The target is a DUF4296 domain-containing protein from Myroides, and the sequence shown may be a single domain of it.

Target sequence: MQKYIYLLTIVVFMIFSGCNESIDTPNNKREVSLFTKTEIDSLLTVYDKHANNYSNLYKKALYGDKNALKSYSDLMLEINVLDNKLQHLINQNKIASNQLKKYMNLKKKFTQ

Starting binder, a 75-residue minibinder: NEEDDEELSEAEQRSLKRFIRRNKRELKKLAKRFGISPKEFEKMIKELDEGKISPHKVLRRLLKRAQRAVAAANQ

Modelled complex:
Amino acid sequence: MQKYIYLLTIVVFMIFSGCNESIDTPNNKREVSLFTKTEIDSLLTVYDKHANNYSNLYKKALYGDKNALKSYSDLMLEINVLDNKLQHLINQNKIASNQLKKYMNLKKKFTQ
Amino acid sequence: NEEDDEELSEAEQRSLKRFIRRNKRELKKLAKRFGISPKEFEKMIKELDEGKISPHKVLRRLLKRAQRAVAAANQ
């Protein structure tokens, strides 16, 4: 069980290490990969903020807070946009395994 | 699923019912977005007016439908 996790991690690490240590290769692929990783981290940061605000807005809206109801609605729109962007990046195979794990954990917060 | 047992006072229930009626159009838009048809929403409002459903339960159904929609899209 533990050895399968290490094997998967080693393979991913070897691939990224090869790209990162090619000093004389074109920086466009490495720079694009780093830019995409930064973009995904930024999207996950916003997602995390919404997931943390969600339960408070839910409680307030449930008890008739009009501003919370509006903010809840706006939050759901923004989550939908973030989901679409992140799913697109996943389909392009541009997300690292740790980023995907974070995304899946954040999505679970909205079902609880 | 009877968390309605965390009871609002009679005054709080009347205030929440008024909130729902005052914001009916916005709640109807929210309901539609969460997959509750305008017909289903109007039925909930009718049941609320007849005293068959608490105002707290109306709002809970709306807000919980959004959670279920997100969960269902990702299975």
């Amino acid at each position: 069980m533990q050895k399968y996790i290490y094997l998967l991690t080693i393979v991913v690490f070897m691939i990224f290490s090869g790209c990162n240590e090619s000093i004389d290769t074109p920086n466009n692929k490495r720079e694009v990969s780093l830019f995409t990783k930064t973009e995904i981290d930024s999207l996950l940061t916003v997602y995390d903020k919404h997931a943390n605000n969600y339960s408070n807005l839910y409680k307030k809206a449930l008890y008739g807070d009009k501003n919370a109801l509006k903010s809840y609605s706006d939050l759901m729109l923004e989550i939908n946009v973030l989901d679409n962007k992140l799913q697109h990046l996943i389909n392009q195979n541009k997300i690292a395994s740790n980023q995907l794990k974070k995304y899946m954990n954040l999505k679970k917060k909205f079902t609880q | 699923n009877e968390e309605d047992d965390e009871e609002l006072s009679e005054a709080e229930q009347r205030s929440l019912k008024r909130f729902i009626r005052r914001n009916k159009r916005e709640l109807k838009k929210l309901a539609k977005r969460f997959g509750i048809s305008p017909k289903e929403f109007e039925k909930m409002i009718k049941e609320l007016d007849e005293g068959k459903i608490s105002p707290h339960k109306v709002l809970r159904r709306l807000l919980k439908r959004a959670q279920r929609a997100v969960a269902a899209a990702n299975q």

The site is mostly helical and runs from target Y54 to around S73 and Q87, with a further patch near the C-terminal F110. It mixes tyrosines and aliphatic side chains with lysines and small polar residues, and the binder meets it mainly with helices 1 and 3. All complexes here are computer models, and every outcome is a prediction drawn from them rather than a measurement. Each round changes the incumbent, the best binder so far, and is compared with it.

## Round 1

L16M+L63M ranks far lower. In the incumbent, binder L16 on helix 1 rests against target Y63, while binder L63 on helix 3 sits among target Y58, A61, L62 and Y72. The variant cannot be placed reliably. Flexible methionine may fill these spaces less well than leucine, but either change could be responsible.

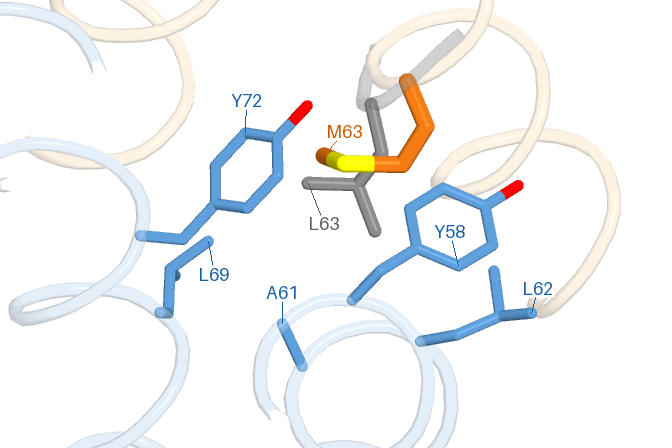
L63M, laid onto the earlier pose near target Y58, L62 and Y72, with the old side chain gray, the new one orange and target residues blue. Only one of the repeated predictions is pictured each time, with dashes for its possible hydrogen bonds; the text follows the consensus of the predictions, so the two can differ.

## Round 2

L59M+R68K leaves the ranking about level. On helix 3, methionine keeps the leucine's contact with target L62, and neither basic residue at binder 68 engages the target steadily. Binder K64 loses touch with target Y58 at no evident cost. The incumbent stays.

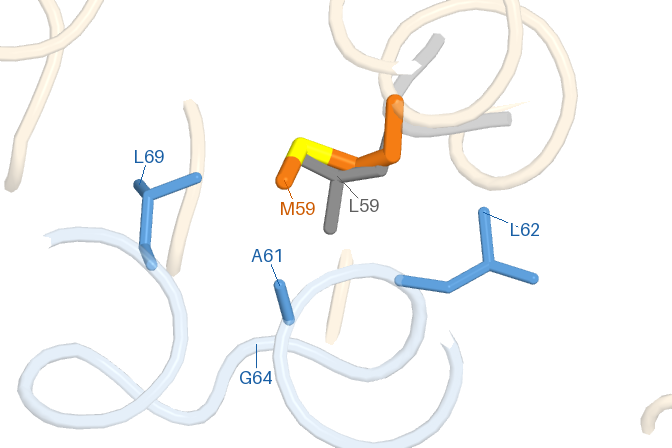
L59M beside target A61, L62, G64 and L69.

## Round 3

L63I+Q67L is predicted to be very harmful. Besides altering the leucine in the cluster around target Y58 and Y72, it removes binder Q67's hydrogen bonds to target Y54 and the Q112 backbone. No dependable pose remains. Isoleucine branches closer to the backbone and may fit the cluster poorly, though the two changes cannot be separated.

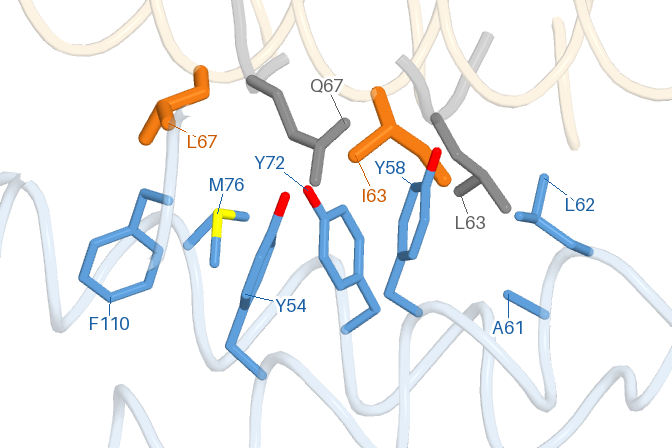
L63I and Q67L with target Y54, Y58, L62, Y72 and F110.

## Round 4

E26M ranks higher and becomes the incumbent. The glutamate on helix 1 has no lasting target contact, whereas methionine lies against target K66. Lysine has a long hydrocarbon stem beneath its charge, and covering that stem plausibly explains the gain. It comes despite the loss of contacts between binder K64 and target Y58 and between binder A71 and target T111.

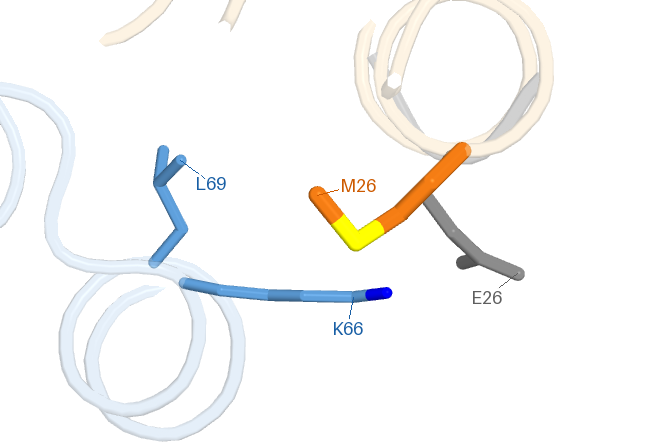
E26M near target K66 and L69.

## Round 5

With F34N+L63M, the design ranks far lower. Binder F34 on helix 1 lies against target S73 and M76, a surface that a small polar asparagine would struggle to cover. The model finds no convincing placement. L63M is shared with round 1, which casts suspicion on it without clearing F34N.

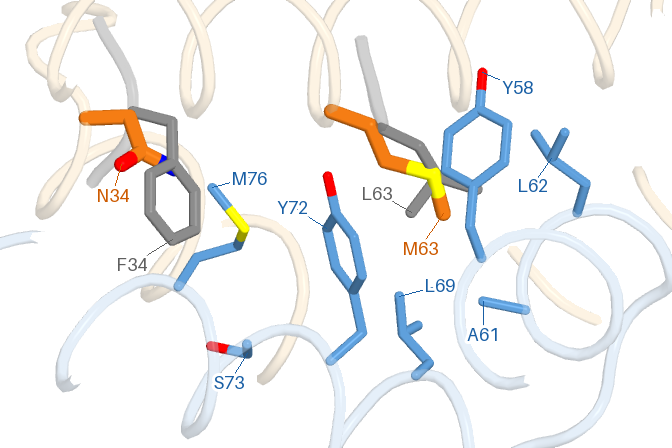
L63M and F34N with target Y58, L62, Y72, S73 and M76.

## Round 6

H56R is predicted to be harmless, with no real gain. The histidine on helix 3 touches target L62 and Y63, and arginine keeps only L62. Binder L8 also leaves Y63, so some coverage of this tyrosine appears dispensable. The change is not kept.

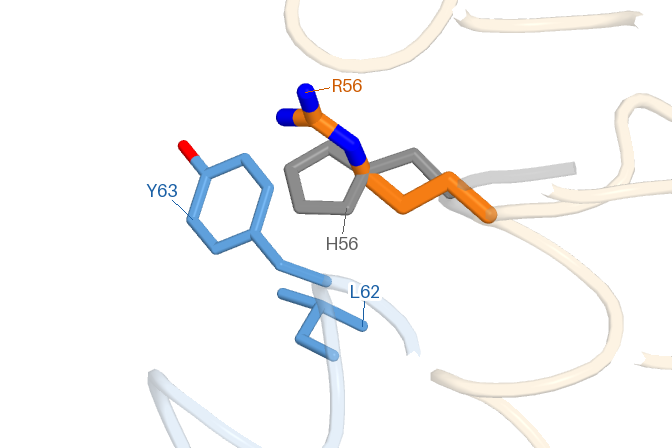
H56R beside target L62 and Y63.

## Round 7

R60L+Q67P ranks lower. Binder position 60 touches target L62 as either arginine or leucine. At 67, proline gives up the glutamine's hydrogen bonds to target Y54 and the F110 backbone and meets M76 instead. Proline also lacks the backbone hydrogen that a helix needs, making it the likelier culprit.

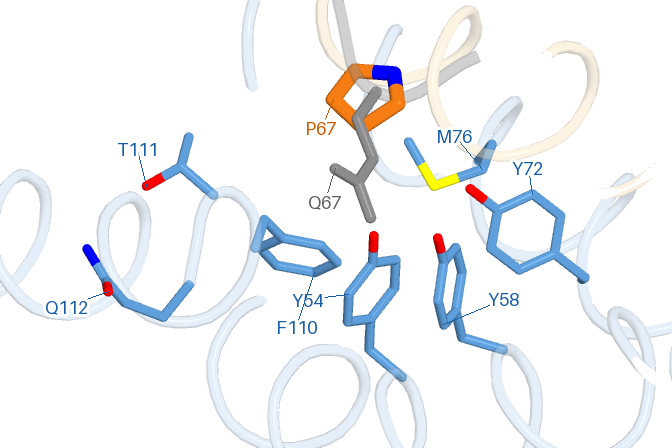
Q67P among target Y54, Y58, M76 and F110.

## Round 8

H56R+A69M is predicted to be helpful, and both changes enter the incumbent. This time binder R56 hydrogen-bonds to target Y63 while keeping L62, and binder L8 again leaves Y63. Further along helix 3, M69 grazes target M76, L77 and N80, where alanine had no steady contact. Since H56R alone was neutral, the gain probably comes from methionine's longer reach or from the combination.

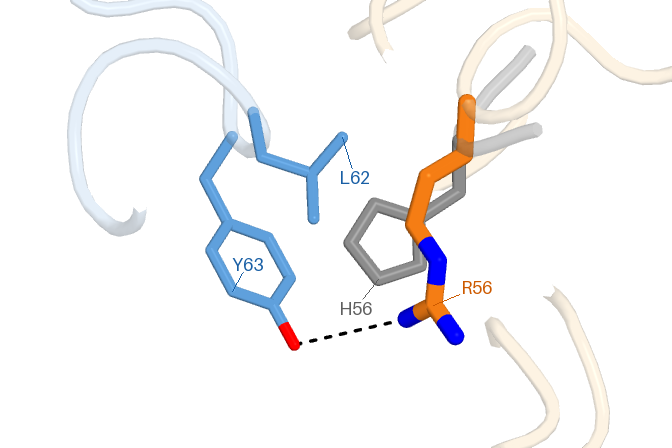
H56R with target L62 and Y63.

## Round 9

N1S makes no appreciable difference to the ranking. Neither asparagine nor serine at the binder's N-terminus holds a contact with the target, so little would be expected from exchanging them. The incumbent keeps N1.

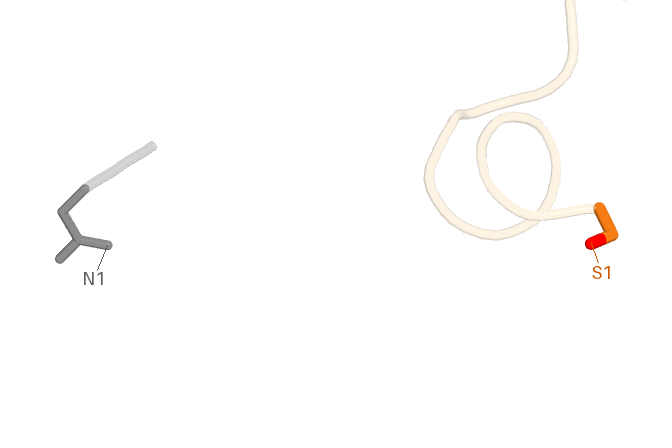
N1S, with the old binder laid onto the new pose and no target residue near enough to draw.

## Round 10

E6M+F19A ranks far lower. Binder E6 lies in a loop that does not engage the target, but F19 on helix 1 spans target G64, K66 and L69. The variant has no trustworthy pose. Glycine leaves room for a broad ring to approach closely, and alanine probably leaves that space empty.

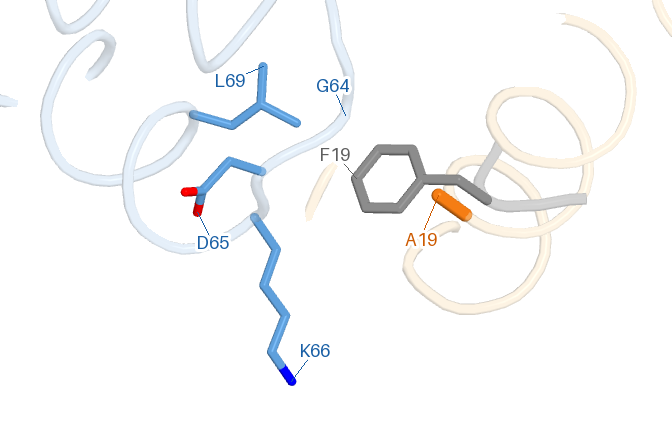
F19A near target G64, D65, K66 and L69.

## Round 11

V70I+A71L is predicted to be harmless but no better. Late in helix 3, isoleucine meets the same target M76 and I79 as valine, and leucine reaches T111, which alanine does not hold in this incumbent. There seems to be room for extra bulk here without any reward, and neither change is kept.

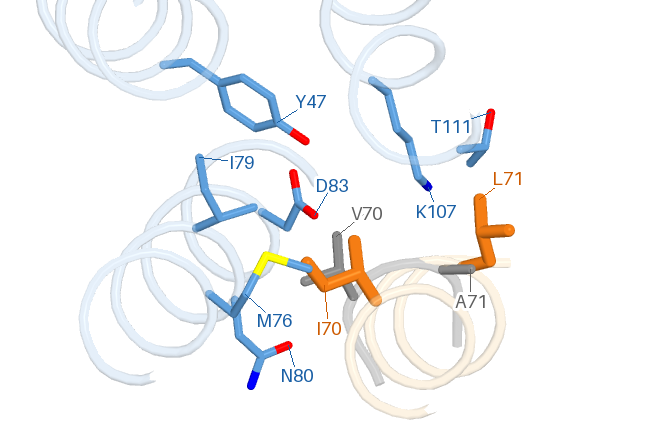
V70I and A71L with target M76, I79, N80 and T111.

## Round 12

L30I+Q67V ranks higher, and the pair is carried forward. On helix 1, I30 keeps target L69 and adds S73. On helix 3, V67 trades the glutamine's hydrogen bonds and M76 contact for nonpolar contact with the target aromatics Y54 and F110.

Nearby, binder F34 gains target Y72, binder K64 regains Y58, and binder V70 moves from M76 to N80. These shifts suggest that the helices seat somewhat differently, though this round alone cannot divide the credit.

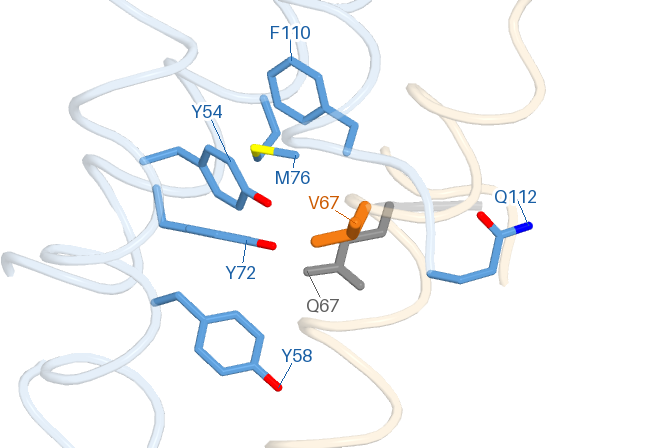
Q67V among target Y54, Y58, M76 and F110.

## Round 13

N1S+V67Q is predicted to be harmful. Glutamine restores the hydrogen bonds to target Y54 and the F110 backbone, and others appear from binder R56 to target Y63 and from binder N74 to target Q87. Yet binder F34, K64 and V70 lose the contacts they just gained.

N1S was neutral alone, so the drop points to position 67. Valine's compact fit appears to be worth more here than hydrogen bonds, which must repay the cost of stripping water from polar groups. V67 stays.

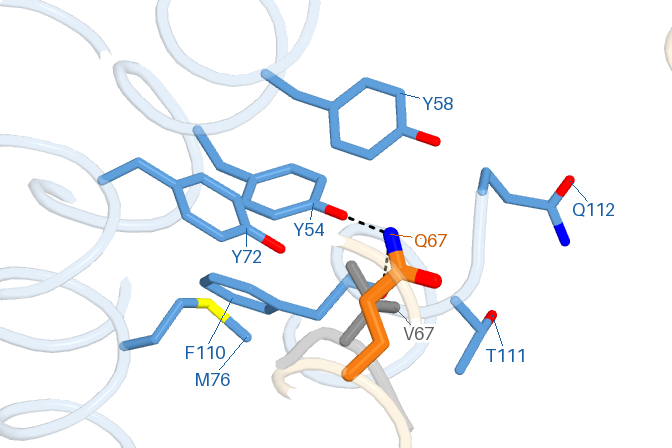
V67Q among target Y54, Y58, M76 and F110.

## Round 14

L27S+K64L drops the design far lower in the ranking. In the incumbent, binder L27 on helix 1 meets target L69, and binder K64 on helix 3 lies against target Y58. The variant settles into no reliable pose. Serine is too small and polar to replace a leucine-to-leucine contact, a plausible cause that this pair does not isolate.

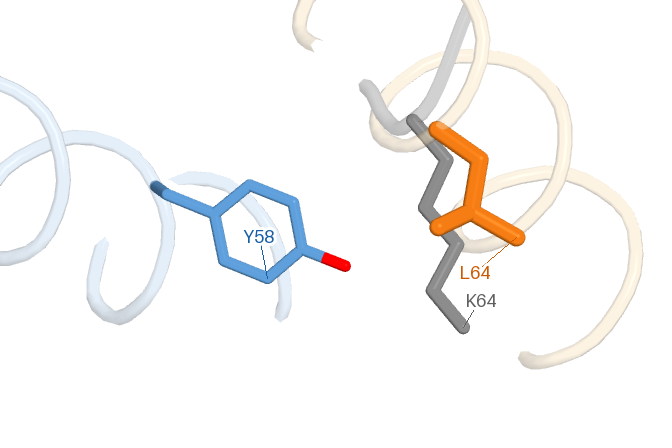
K64L, laid onto the earlier pose beside target Y58.

## Round 15

F34Y+R56E is predicted to be very harmful. Binder Y34 keeps target S73 but loses Y72, while E56 loses target Y63 and only brushes L62. Binder R60 picks up L62, and binder N74 leaves target Q87. The added hydroxyl may be awkward to accommodate, and glutamate is shorter than arginine and opposite in charge. Either or both could explain the fall.

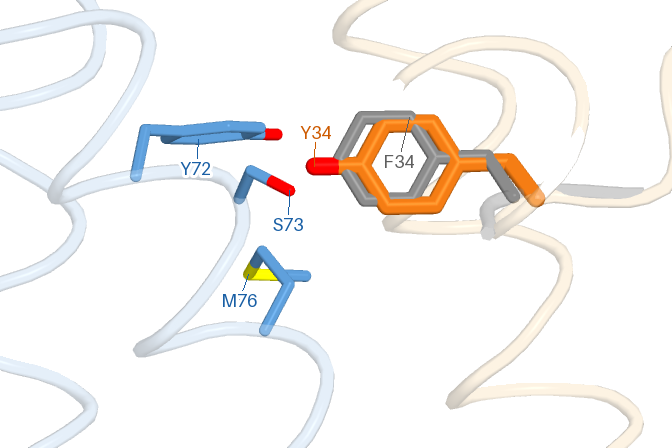
F34Y near target Y72, S73 and M76.

## Round 16

F19T on its own ranks lower. Threonine still touches target G64 but no longer reaches K66 or L69. Binder N23 also loses its hydrogen bond and other contact with K66, and binder V70 loses target N80. The large ring seems both to cover this patch and to position its neighbours, which supports F19A as the problem in round 10.

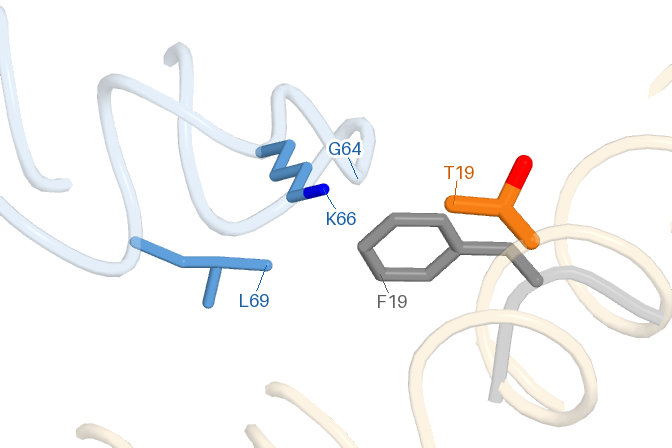
F19T with target G64, K66 and L69.

## Round 17

For K64L+N74I the ranking is essentially unchanged. Leucine rests against target Y58 as lysine did, and isoleucine in the binder's C-terminal loop keeps only a faint contact with target Q87. Because K64L is tolerated here, L27S becomes the likelier cause of the loss in round 14. Neither change is adopted.

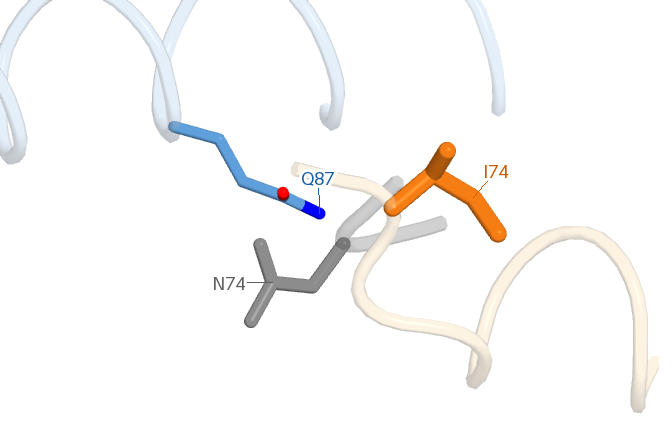
N74I beside target Q87.

## Round 18

F19Q+R56L ranks far lower. It replaces the ring over target G64, K66 and L69 with a polar chain and shortens the residue against target L62 and Y63. The resulting complex is too uncertain to read. The outcome fits the other losses seen on replacing binder F19, although R56L may contribute.

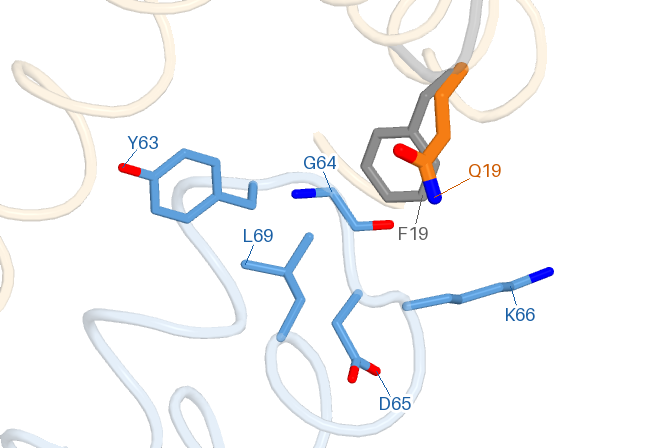
F19Q, laid onto the earlier pose near target G64, K66 and L69.

## Round 19

A71L is predicted to be harmless, again without benefit. Binder A71 already touches target F110 and T111 in this incumbent, and leucine finds no new partner. As in round 11, the larger side chain is not kept.

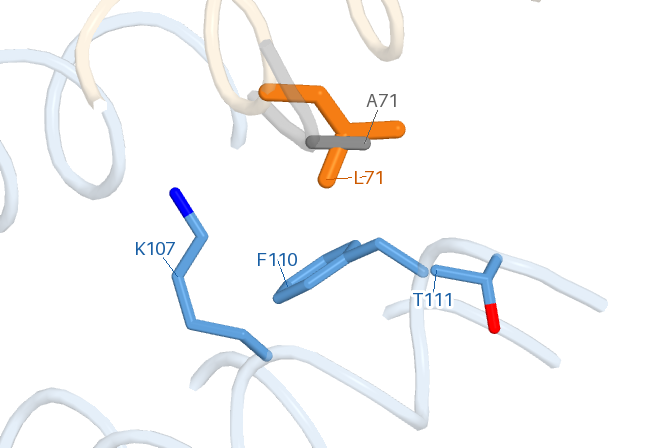
A71L near target K107, F110 and T111.

## The resulting design

The best design is the incumbent from round 12, which carries E26M+L30I+H56R+Q67V+A69M. It ranks far higher than the start, and its interface is modelled with confidence.

Final binder: NEEDDEELSEAEQRSLKRFIRRNKRMLKKIAKRFGISPKEFEKMIKELDEGKISPRKVLRRLLKRAVRMVAAANQ

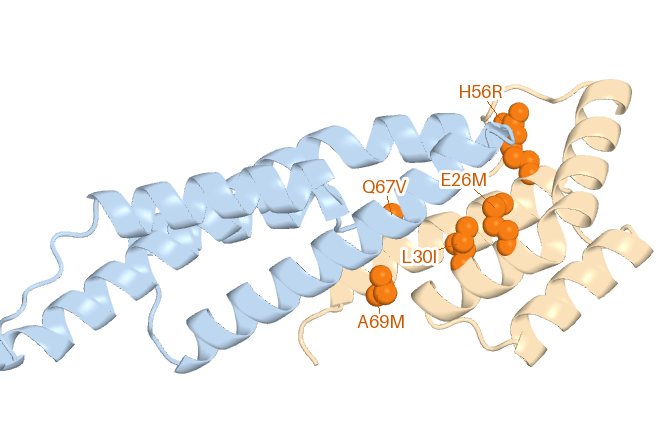
The whole final complex, with the target pale blue, the binder pale orange and side chains that differ from the start as orange spheres.

## What this target wants

The predictions favor well-fitted nonpolar side chains on both contacting helices. On binder helix 1, they favor the large ring of F19 over target G64, K66 and L69, methionine at 26 along the stem of K66, and leucine at 27 against L69. Binder I30 and F34 extend the surface to target Y72 and S73, though neither was tested alone. Polar support in the final model comes from binder N23, hydrogen-bonded to target K66, and binder R33, which bonds to S73 and forms a salt bridge with D74.

On helix 3, they favor keeping leucine at 63 among target Y58, A61, L62 and Y72. Every variant replacing it ranks far lower, although each also carries another change. Binder 67 does best as a compact valine against target Y54 and F110. Methionine at 69, reaching target L77 and N80, is favored alongside arginine at 56, next to L62 and Y63.

The predictions argue against small or polar replacements at binder 19 and, less directly, at 27, and against proline or a return to glutamine at 67. Asparagine or tyrosine at 34 and glutamate or leucine at 56 remain suspect from paired changes. Binder positions 1, 59, 64, 68, 70, 71 and 74 tolerate the substitutions tried, but none of these brings a predicted gain in binding.